The target was the YokE-like PH domain-containing protein from Bacillales.

Target sequence: MNELQVFSELHKFLNSLGPMEFTLAPKSLTLGYKPIRFAGRRQKFATLYGEKRYNCLILHVDQGNQESKKGKMTQKEIQQLLHFDIQEIRGFTLKKNEVYIPFEVIDTKEKIEDLKDFVQEQYMIFIKR

Starting minibinder sequence: SPPSPELAALYEENPDFEMSPEQLLIILAEAIQELRAEAAEADGAQREALERKIQNREDAYDKLVRFMRQ

Folding the sequences together gives this model.
Amino acid sequence: MNELQVFSELHKFLNSLGPMEFTLAPKSLTLGYKPIRFAGRRQKFATLYGEKRYNCLILHVDQGNQESKKGKMTQKEIQQLLHFDIQEIRGFTLKKNEVYIPFEVIDTKEKIEDLKDFVQEQYMIFIKR
Amino acid sequence: SPPSPELAALYEENPDFEMSPEQLLIILAEAIQELRAEAAEADGAQREALERKIQNREDAYDKLVRFMRQ
Repeated sequence: MNELQVFSELHKFLNSLGPMEFTLAPKSLTLGYKPIRFAGRRQKFATLYGEKRYNCLILHVDQGNQESKKGKMTQKEIQQLLHFDIQEIRGFTLKKNEVYIPFEVIDTKEKIEDLKDFVQEQYMIFIKR
Repeated sequence: SPPSPELAALYEENPDFEMSPEQLLIILAEAIQELRAEAAEADGAQREALERKIQNREDAYDKLVRFMRQ
């Protein structure tokens, strides 16, 4: 699979997870996904970055906790599942409460299905608190 | 469901991934078309939910078009 196909499939998948506020930032070609379940609380679950320096899915975990152990563990888990090292392929500073999944590592149909299963699990955790 | 011919052509012309506004428009249009096909087979609350998803993506499509014309 190429990265453009990955982007398109993830957009459709993220909106299929449940009631979702979808937003577009046209300058950065960035899509944001906020589940519509929390009264008085609208927090982003995922971001698809089309901007060349990112080209990744970001999952927002443990929001508001800049020293998140949960985020670090989740990043290690996805790196093991998809067999990549984020620091070898991206030179930017990683926030500890975000999980970074470059589109380029999702190069087979098996890997995108494994990613969808992983994201579904993270979504269920997110909406439960 | 197979991608549209336009989207399939985009997949073949990708030596290095760099999302362009034009490519994102095609992706949004493809998603809208798929949702419209699904909505045509639905009724009641399911159809209404699908129509809201369609409108949300149409608004995003129009927002991107307006940005590109600046």

All structures and effects on binding described here were computed, and none was measured in an experiment.

## Step 1: F17I

In the starting design, which served as the first reference, binder loop residue Phe17 lay against target Glu3, Leu4, Asn55 and Phe103. The F17I variant was compared with this reference, and its predicted binding was judged far worse. It could not be placed reliably on the target, so no contacts were available to explain the drop. Phe17 was retained.

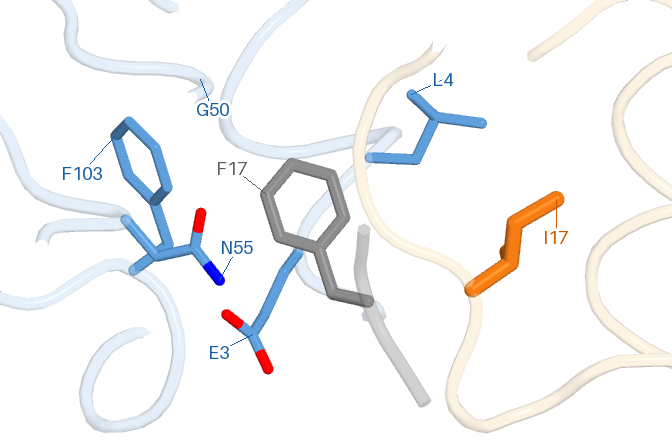
F17I is shown with the variant laid onto the earlier design's pose, the old side chain in gray, the new one in orange, and target Glu3, Leu4, Gly50, Asn55 and Phe103 in blue. Here and below, any dashes link polar atoms that lie close in one sampled model; the text goes by what most predictions agree on, which may be fewer bonds.

## Step 2: N56W

Asn56, in binder helix 3, touched target Phe22 and hydrogen-bonded to its backbone. Predicted binding after N56W was much weaker, and the change was dropped. No dependable bound arrangement emerged. Tryptophan probably could not reproduce the small amide's bond and may have been too bulky so near the target strand.

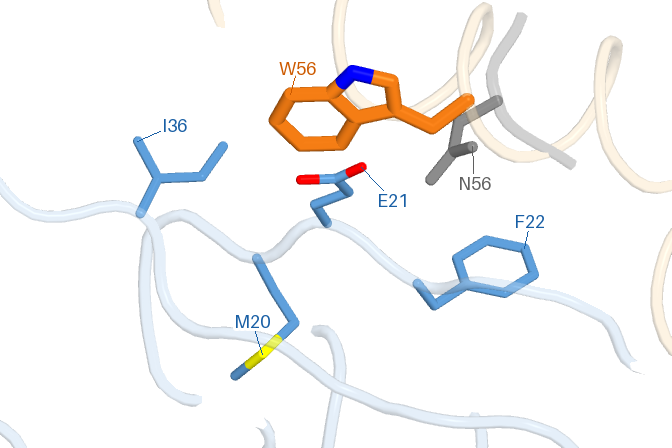
N56W is shown with target Met20, Glu21, Phe22 and Ile36.

## Step 3: A31E

Ala31, in binder helix 2, rested against target Lys12. The A31E change was predicted to strengthen binding greatly, and this variant became the reference.

Glu31 contacted target His11 and formed a hydrogen bond with it. A longer, acidic side chain plausibly suited this part of the target helix, where His11 and Lys12 offered hydrogen-bond donors and positive charge. The gain came despite losses elsewhere: binder Glu18 gave up its salt bridge to target Lys52, and binder Leu24 its contacts with target Phe7 and Leu29.

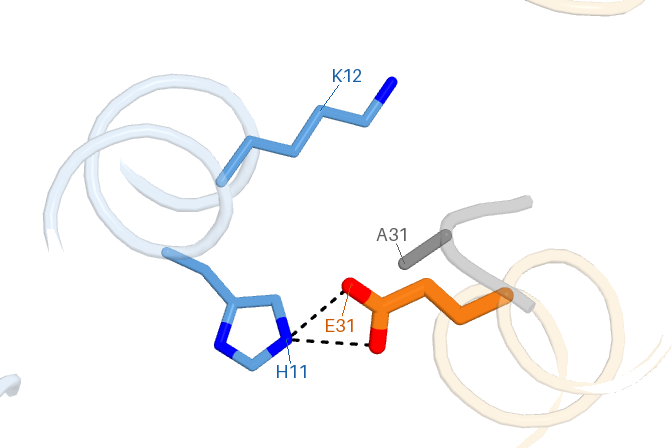
A31E is shown with target His11 and Lys12.

## Step 4: F67Q

Phe67, near the end of binder helix 3, lay against Pro26 and Lys27 in a target loop. Set against the reference, F67Q was judged about equivalent in predicted binding and was not adopted. Gln67 touched the same residues, although binder Lys63 lost contact with target Pro26. The aromatic ring appeared dispensable here.

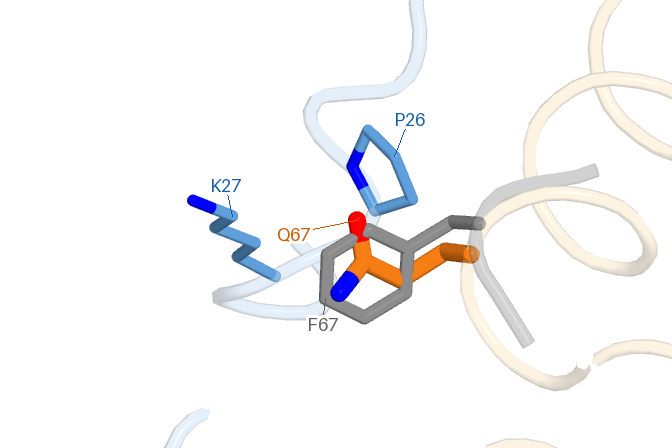
F67Q is shown with target Pro26 and Lys27.

## Step 5: E31K

Binder Glu31 touched and hydrogen-bonded to target His11. Modelled binding after E31K was much weaker, so glutamate stayed. The variant had no reliable position on the target from which to read contacts. Repulsion between the new lysine and target Lys12 was a plausible cause, consistent with the order of glutamate, alanine and lysine's charges and with glutamate being favored over both.

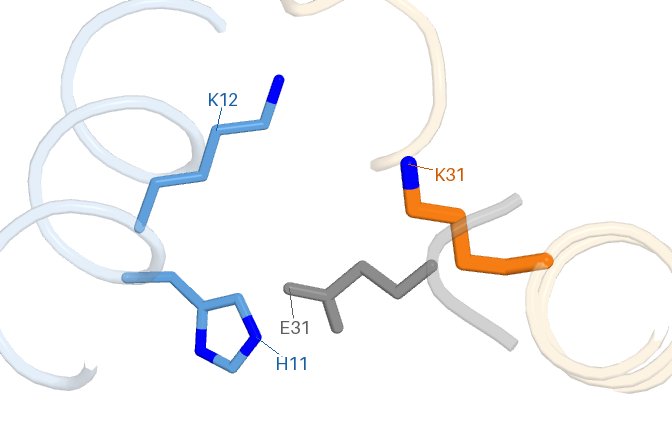
E31K is shown laid onto the earlier design's pose, with target His11 and Lys12.

## Step 6: R57H

Arg57, in binder helix 3, hydrogen-bonded to target Asn15 and touched target Phe22. The computed effect of R57H was to strengthen binding, and the reference now carried both A31E and R57H.

His57 remained against Phe22 and also contacted target His11, forming a hydrogen bond to it while binder Glu31 lost its own. Binder Glu18 regained its salt bridge to target Lys52, and binder Leu24 its packing with target Phe7 and Leu29, while binder Ala60 lost contact with target Leu24. The compact, polar ring probably fitted between His11 and Phe22 better than the long, charged arginine.

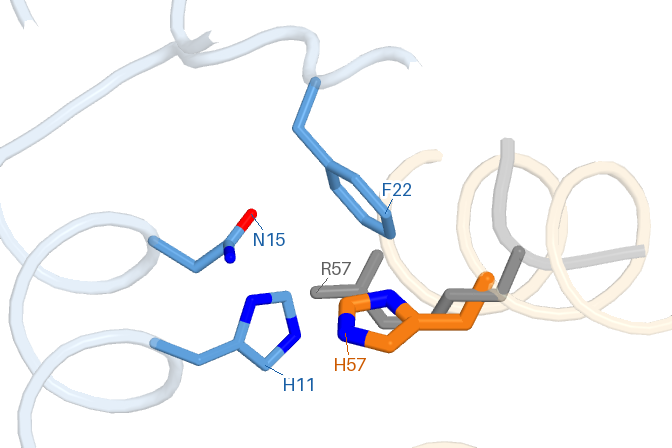
R57H is shown with target His11, Asn15 and Phe22.

## Step 7: F17G

In the new reference, binder Phe17 touched only target Leu4. The F17G variant was assessed as roughly equivalent in predicted binding and was not kept. Gly17 only grazed target Asn2, Glu3, Leu4 and Asn55, while binder Asn14 gained a backbone hydrogen bond to target Asn2.

The ring thus seemed unnecessary in this background. The earlier isoleucine result may have reflected poor tolerance of a β-branched residue in the loop, or a starting design that relied more on Phe17.

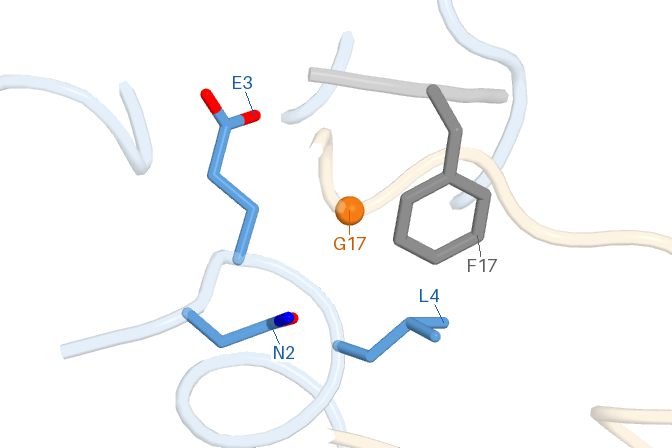
F17G is shown with the old binder laid onto the new pose, beside target Asn2, Glu3 and Leu4.

## Step 8: N56A

Binder Asn56 contacted target Glu21 and Phe22 and bonded to the Phe22 backbone. After N56A, binding was predicted to be weaker, and asparagine was retained. Ala56 still touched Phe22 but made no hydrogen bond. Binder Lys53 also lost its bond to the backbone of target Gly18, though binder Ala60 regained contact with target Leu24. Together with N56W, this suggested that the target strand favored a small side chain able to bond to its backbone.

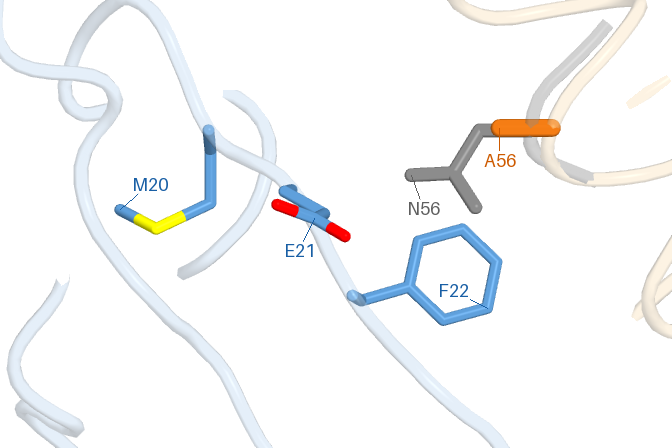
N56A is shown with target Met20, Glu21 and Phe22.

## Step 9: E30D

Glu30, in binder helix 2, had no persistent contact with the target. E30D left predicted binding essentially as it was, and the reference stood. Asp30 formed a salt bridge with target Lys12, which may have added little because water competes well with surface charge pairs.

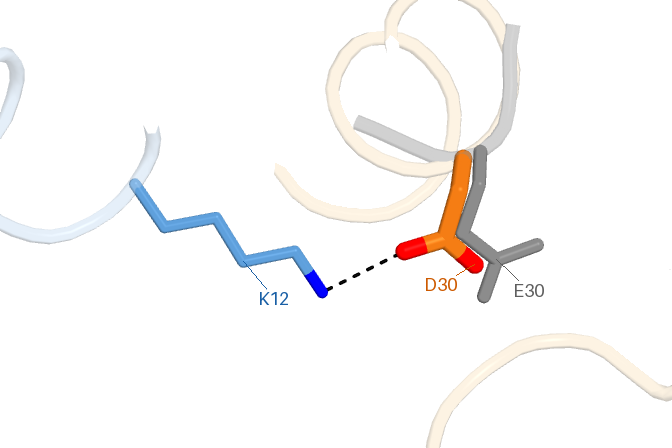
E30D is shown with target Lys12.

## Step 10: S20T

Binder loop residue Ser20 only brushed target Leu29. Compared with the reference, S20T was judged similar in computed binding and was set aside. Thr20 was equally marginal to the interface. Binder Leu10 lost contact with target Leu4, and binder Tyr11 its hydrogen bond to target Ser8, suggesting that neither interaction was critical.

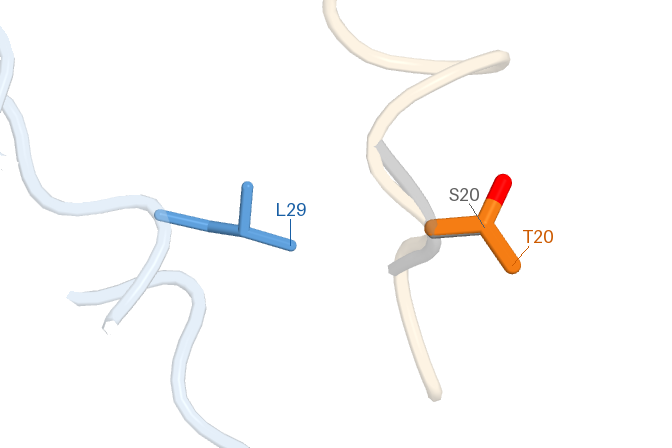
S20T is shown with target Leu29.

## Step 11: H57M

Binder His57 lay against target His11 and Phe22 and hydrogen-bonded to His11. Expected binding after H57M was weaker, so histidine stayed. Met57 touched both residues but lacked the hydrogen bond, and new packing of binder Leu24 against target Leu24 and Leu31 did not compensate. The polar link to His11 therefore seemed to supply something that packing alone could not.

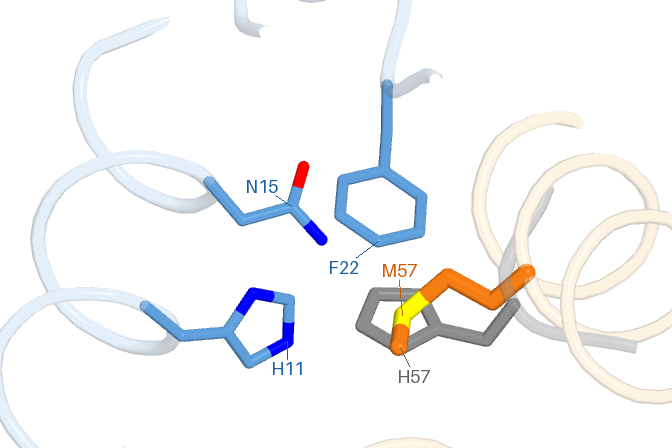
H57M is shown with target His11, Asn15 and Phe22.

## Step 12: E34N

Glu34, in binder helix 2, formed a salt bridge with target Lys12. E34N had no clear effect on predicted binding and was not carried forward. The neutral Asn34 scarcely reached Lys12, and binder Leu10 lost contact with target Leu4. The salt bridge apparently contributed little.

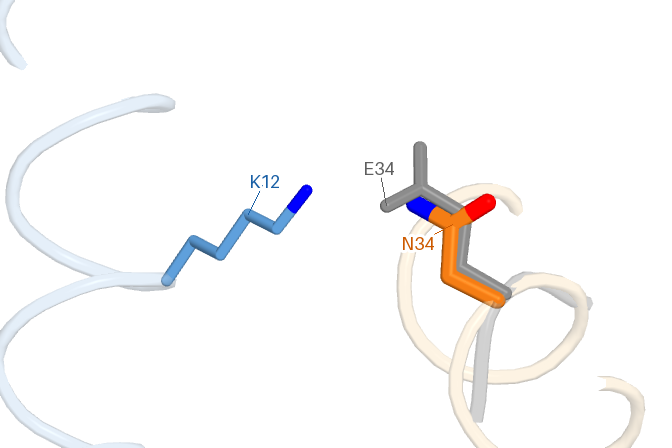
E34N is shown with target Lys12.

## Step 13: E34D

E34D shortened the same binder side chain that paired with target Lys12, preserving its charge. Against the reference, modelled binding was judged about equal, and Glu34 remained. Asp34 kept the salt bridge, perhaps because the flexible lysine could accommodate either length.

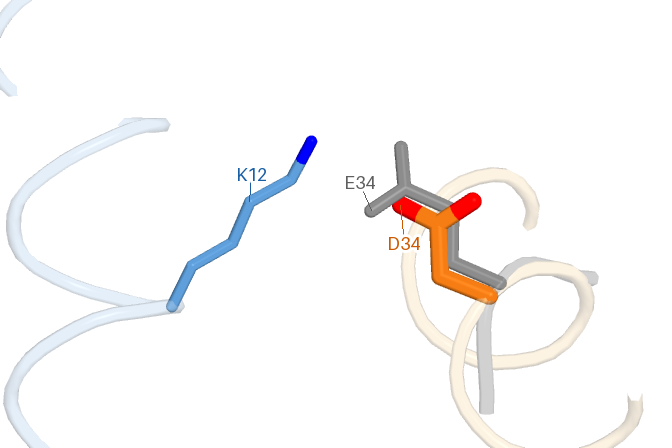
E34D is shown with target Lys12.

## Step 14: K63M

Lys63, in binder helix 3, bonded to the backbone of target Leu24 and touched target Pro26. Predicted binding after K63M was about the same, and the reference was kept. Met63 preserved the Pro26 contact without the hydrogen bond, and binder Ala60 gained contact with target Leu24. Either the bond was minor or the added packing offset its loss.

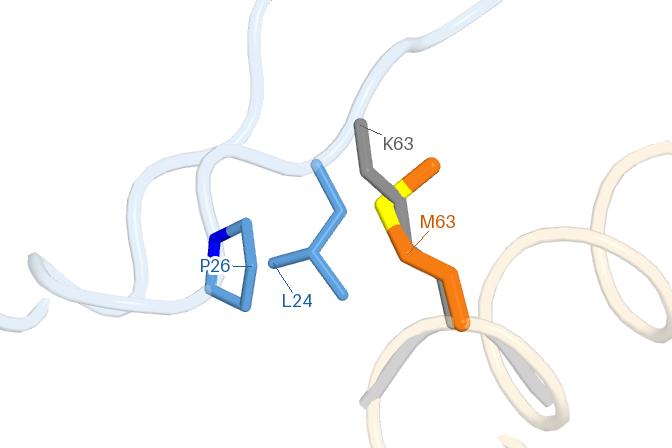
K63M is shown with target Leu24 and Pro26.

## Step 15: E34R

E34R reversed the charge of binder Glu34, the salt-bridge partner of target Lys12. It left computed binding largely unaltered and was not adopted. Arg34 lay against Lys12, bringing like charges together. Contact between the long side chains may have balanced the repulsion. This tolerance contrasted with the charge reversal at binder position 31, one helical turn away.

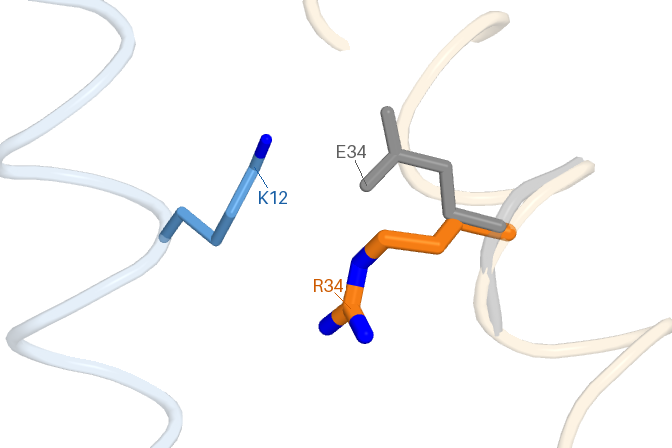
E34R is shown with target Lys12.

## Step 16: H57N

H57N replaced the binder histidine that bonded to target His11 and touched both it and Phe22. The variant was judged comparable to the reference in predicted binding, and His57 was retained. Asn57 kept the His11 hydrogen bond and the Phe22 contact. Binder Glu31 gained a bond to target Asn15, and binder Glu34 added packing against target Lys12. Since asparagine matched histidine where methionine and arginine did not, bonding to His11 was the likely requirement.

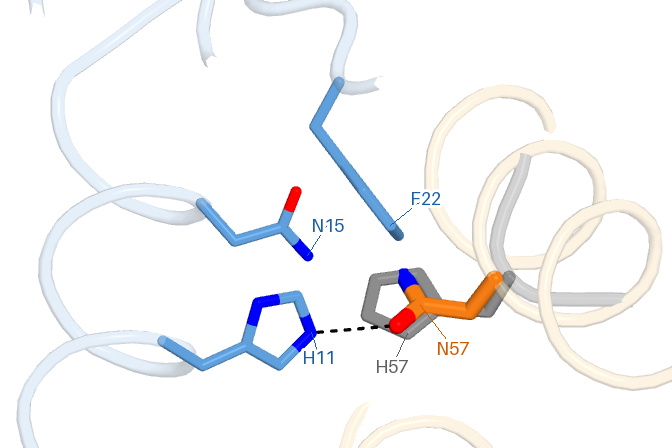
H57N is shown with target His11, Asn15 and Phe22.

## Step 17: L10V

Leu10, in binder helix 1, touched target Leu4. Binding after L10V was predicted to be much the same, and leucine stayed. Val10 still reached Leu4, so a smaller hydrophobic side chain appeared sufficient.

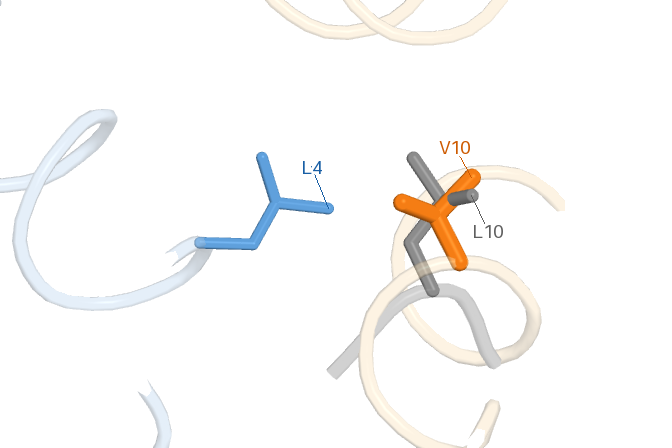
L10V is shown with target Leu4.

## Step 18: Y11L

Tyr11, in binder helix 1, lay against target Leu4, Gln5 and Ser8, with a hydrogen bond to Ser8 and a backbone hydrogen bond to target Asn2. Y11L made little difference to modelled binding and was not kept. Leu11 lost the Ser8 interactions but preserved the others, suggesting that the tyrosine ring and hydroxyl added little beyond ordinary packing.

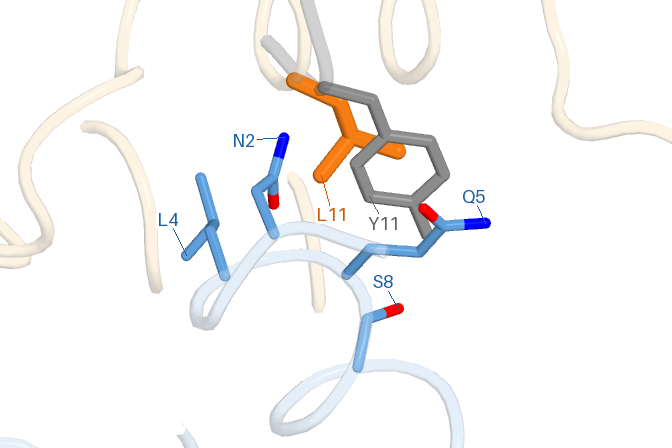
Y11L is shown with target Asn2, Leu4, Gln5 and Ser8.

## Step 19: M19I

Binder loop residue Met19 sat against a nonpolar patch formed by target Leu4, Phe7, Leu29 and Gly50. Evaluated against the reference, M19I was judged about equivalent in predicted binding, and methionine remained. Ile19 covered the same patch, although binder Leu24 lost contact with target Leu29. Hydrophobic character probably mattered more here than exact shape.

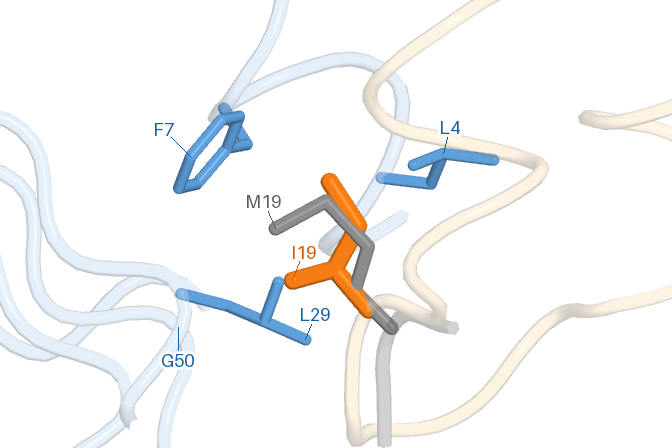
M19I is shown with target Leu4, Phe7, Leu29 and Gly50.

## Final design and target preferences

The best design overall carried A31E and R57H and was predicted to bind far better than the start, with a confidently modelled interface.

Final sequence: SPPSPELAALYEENPDFEMSPEQLLIILAEEIQELRAEAAEADGAQREALERKIQNHEDAYDKLVRFMRQ

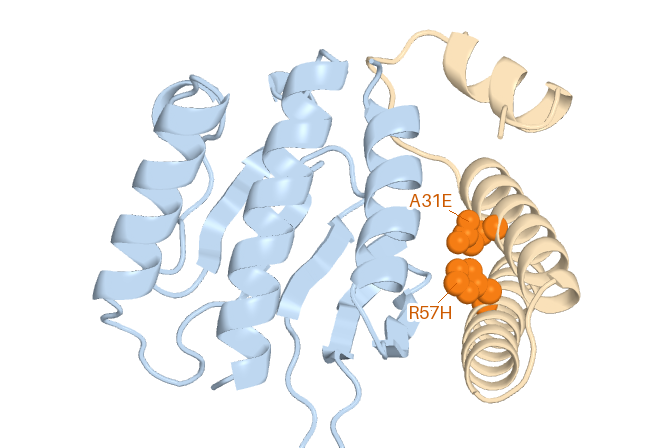
The whole final complex is shown with the target in pale blue, the binder in pale orange, and the side chains changed by A31E and R57H as orange spheres.

The predictions favored well-placed polar side chains facing target His11, Lys12 and Phe22. Binder position 31 did best with glutamate, near target Lys12. Position 57 favored histidine or asparagine, which bonded to target His11 while touching Phe22. Position 56 favored asparagine, which bonded to the Phe22 backbone.

Nonpolar contacts accompanied these positions. Binder Met19, Pro21, Leu24 and Ile27 covered the area around target Leu4, Phe7 and Leu29, while binder Leu28, Ala60 and Leu64 covered target Phe22, Leu24 and Pro26. Of these binder residues only Met19 was varied, and it accepted isoleucine, so their importance was inferred from the model. Binder positions 10, 11, 20, 30, 34, 63 and 67 tolerated the individual changes tried without clear benefit.

The predictions argued against alanine or lysine at binder position 31, alanine and especially tryptophan at 56, and arginine or methionine at 57. They also disfavored isoleucine at 17, at least in the starting design. Overall, they favored keeping the hydrophobic face and combining an acidic residue at 31 with compact hydrogen-bonding residues at 56 and 57.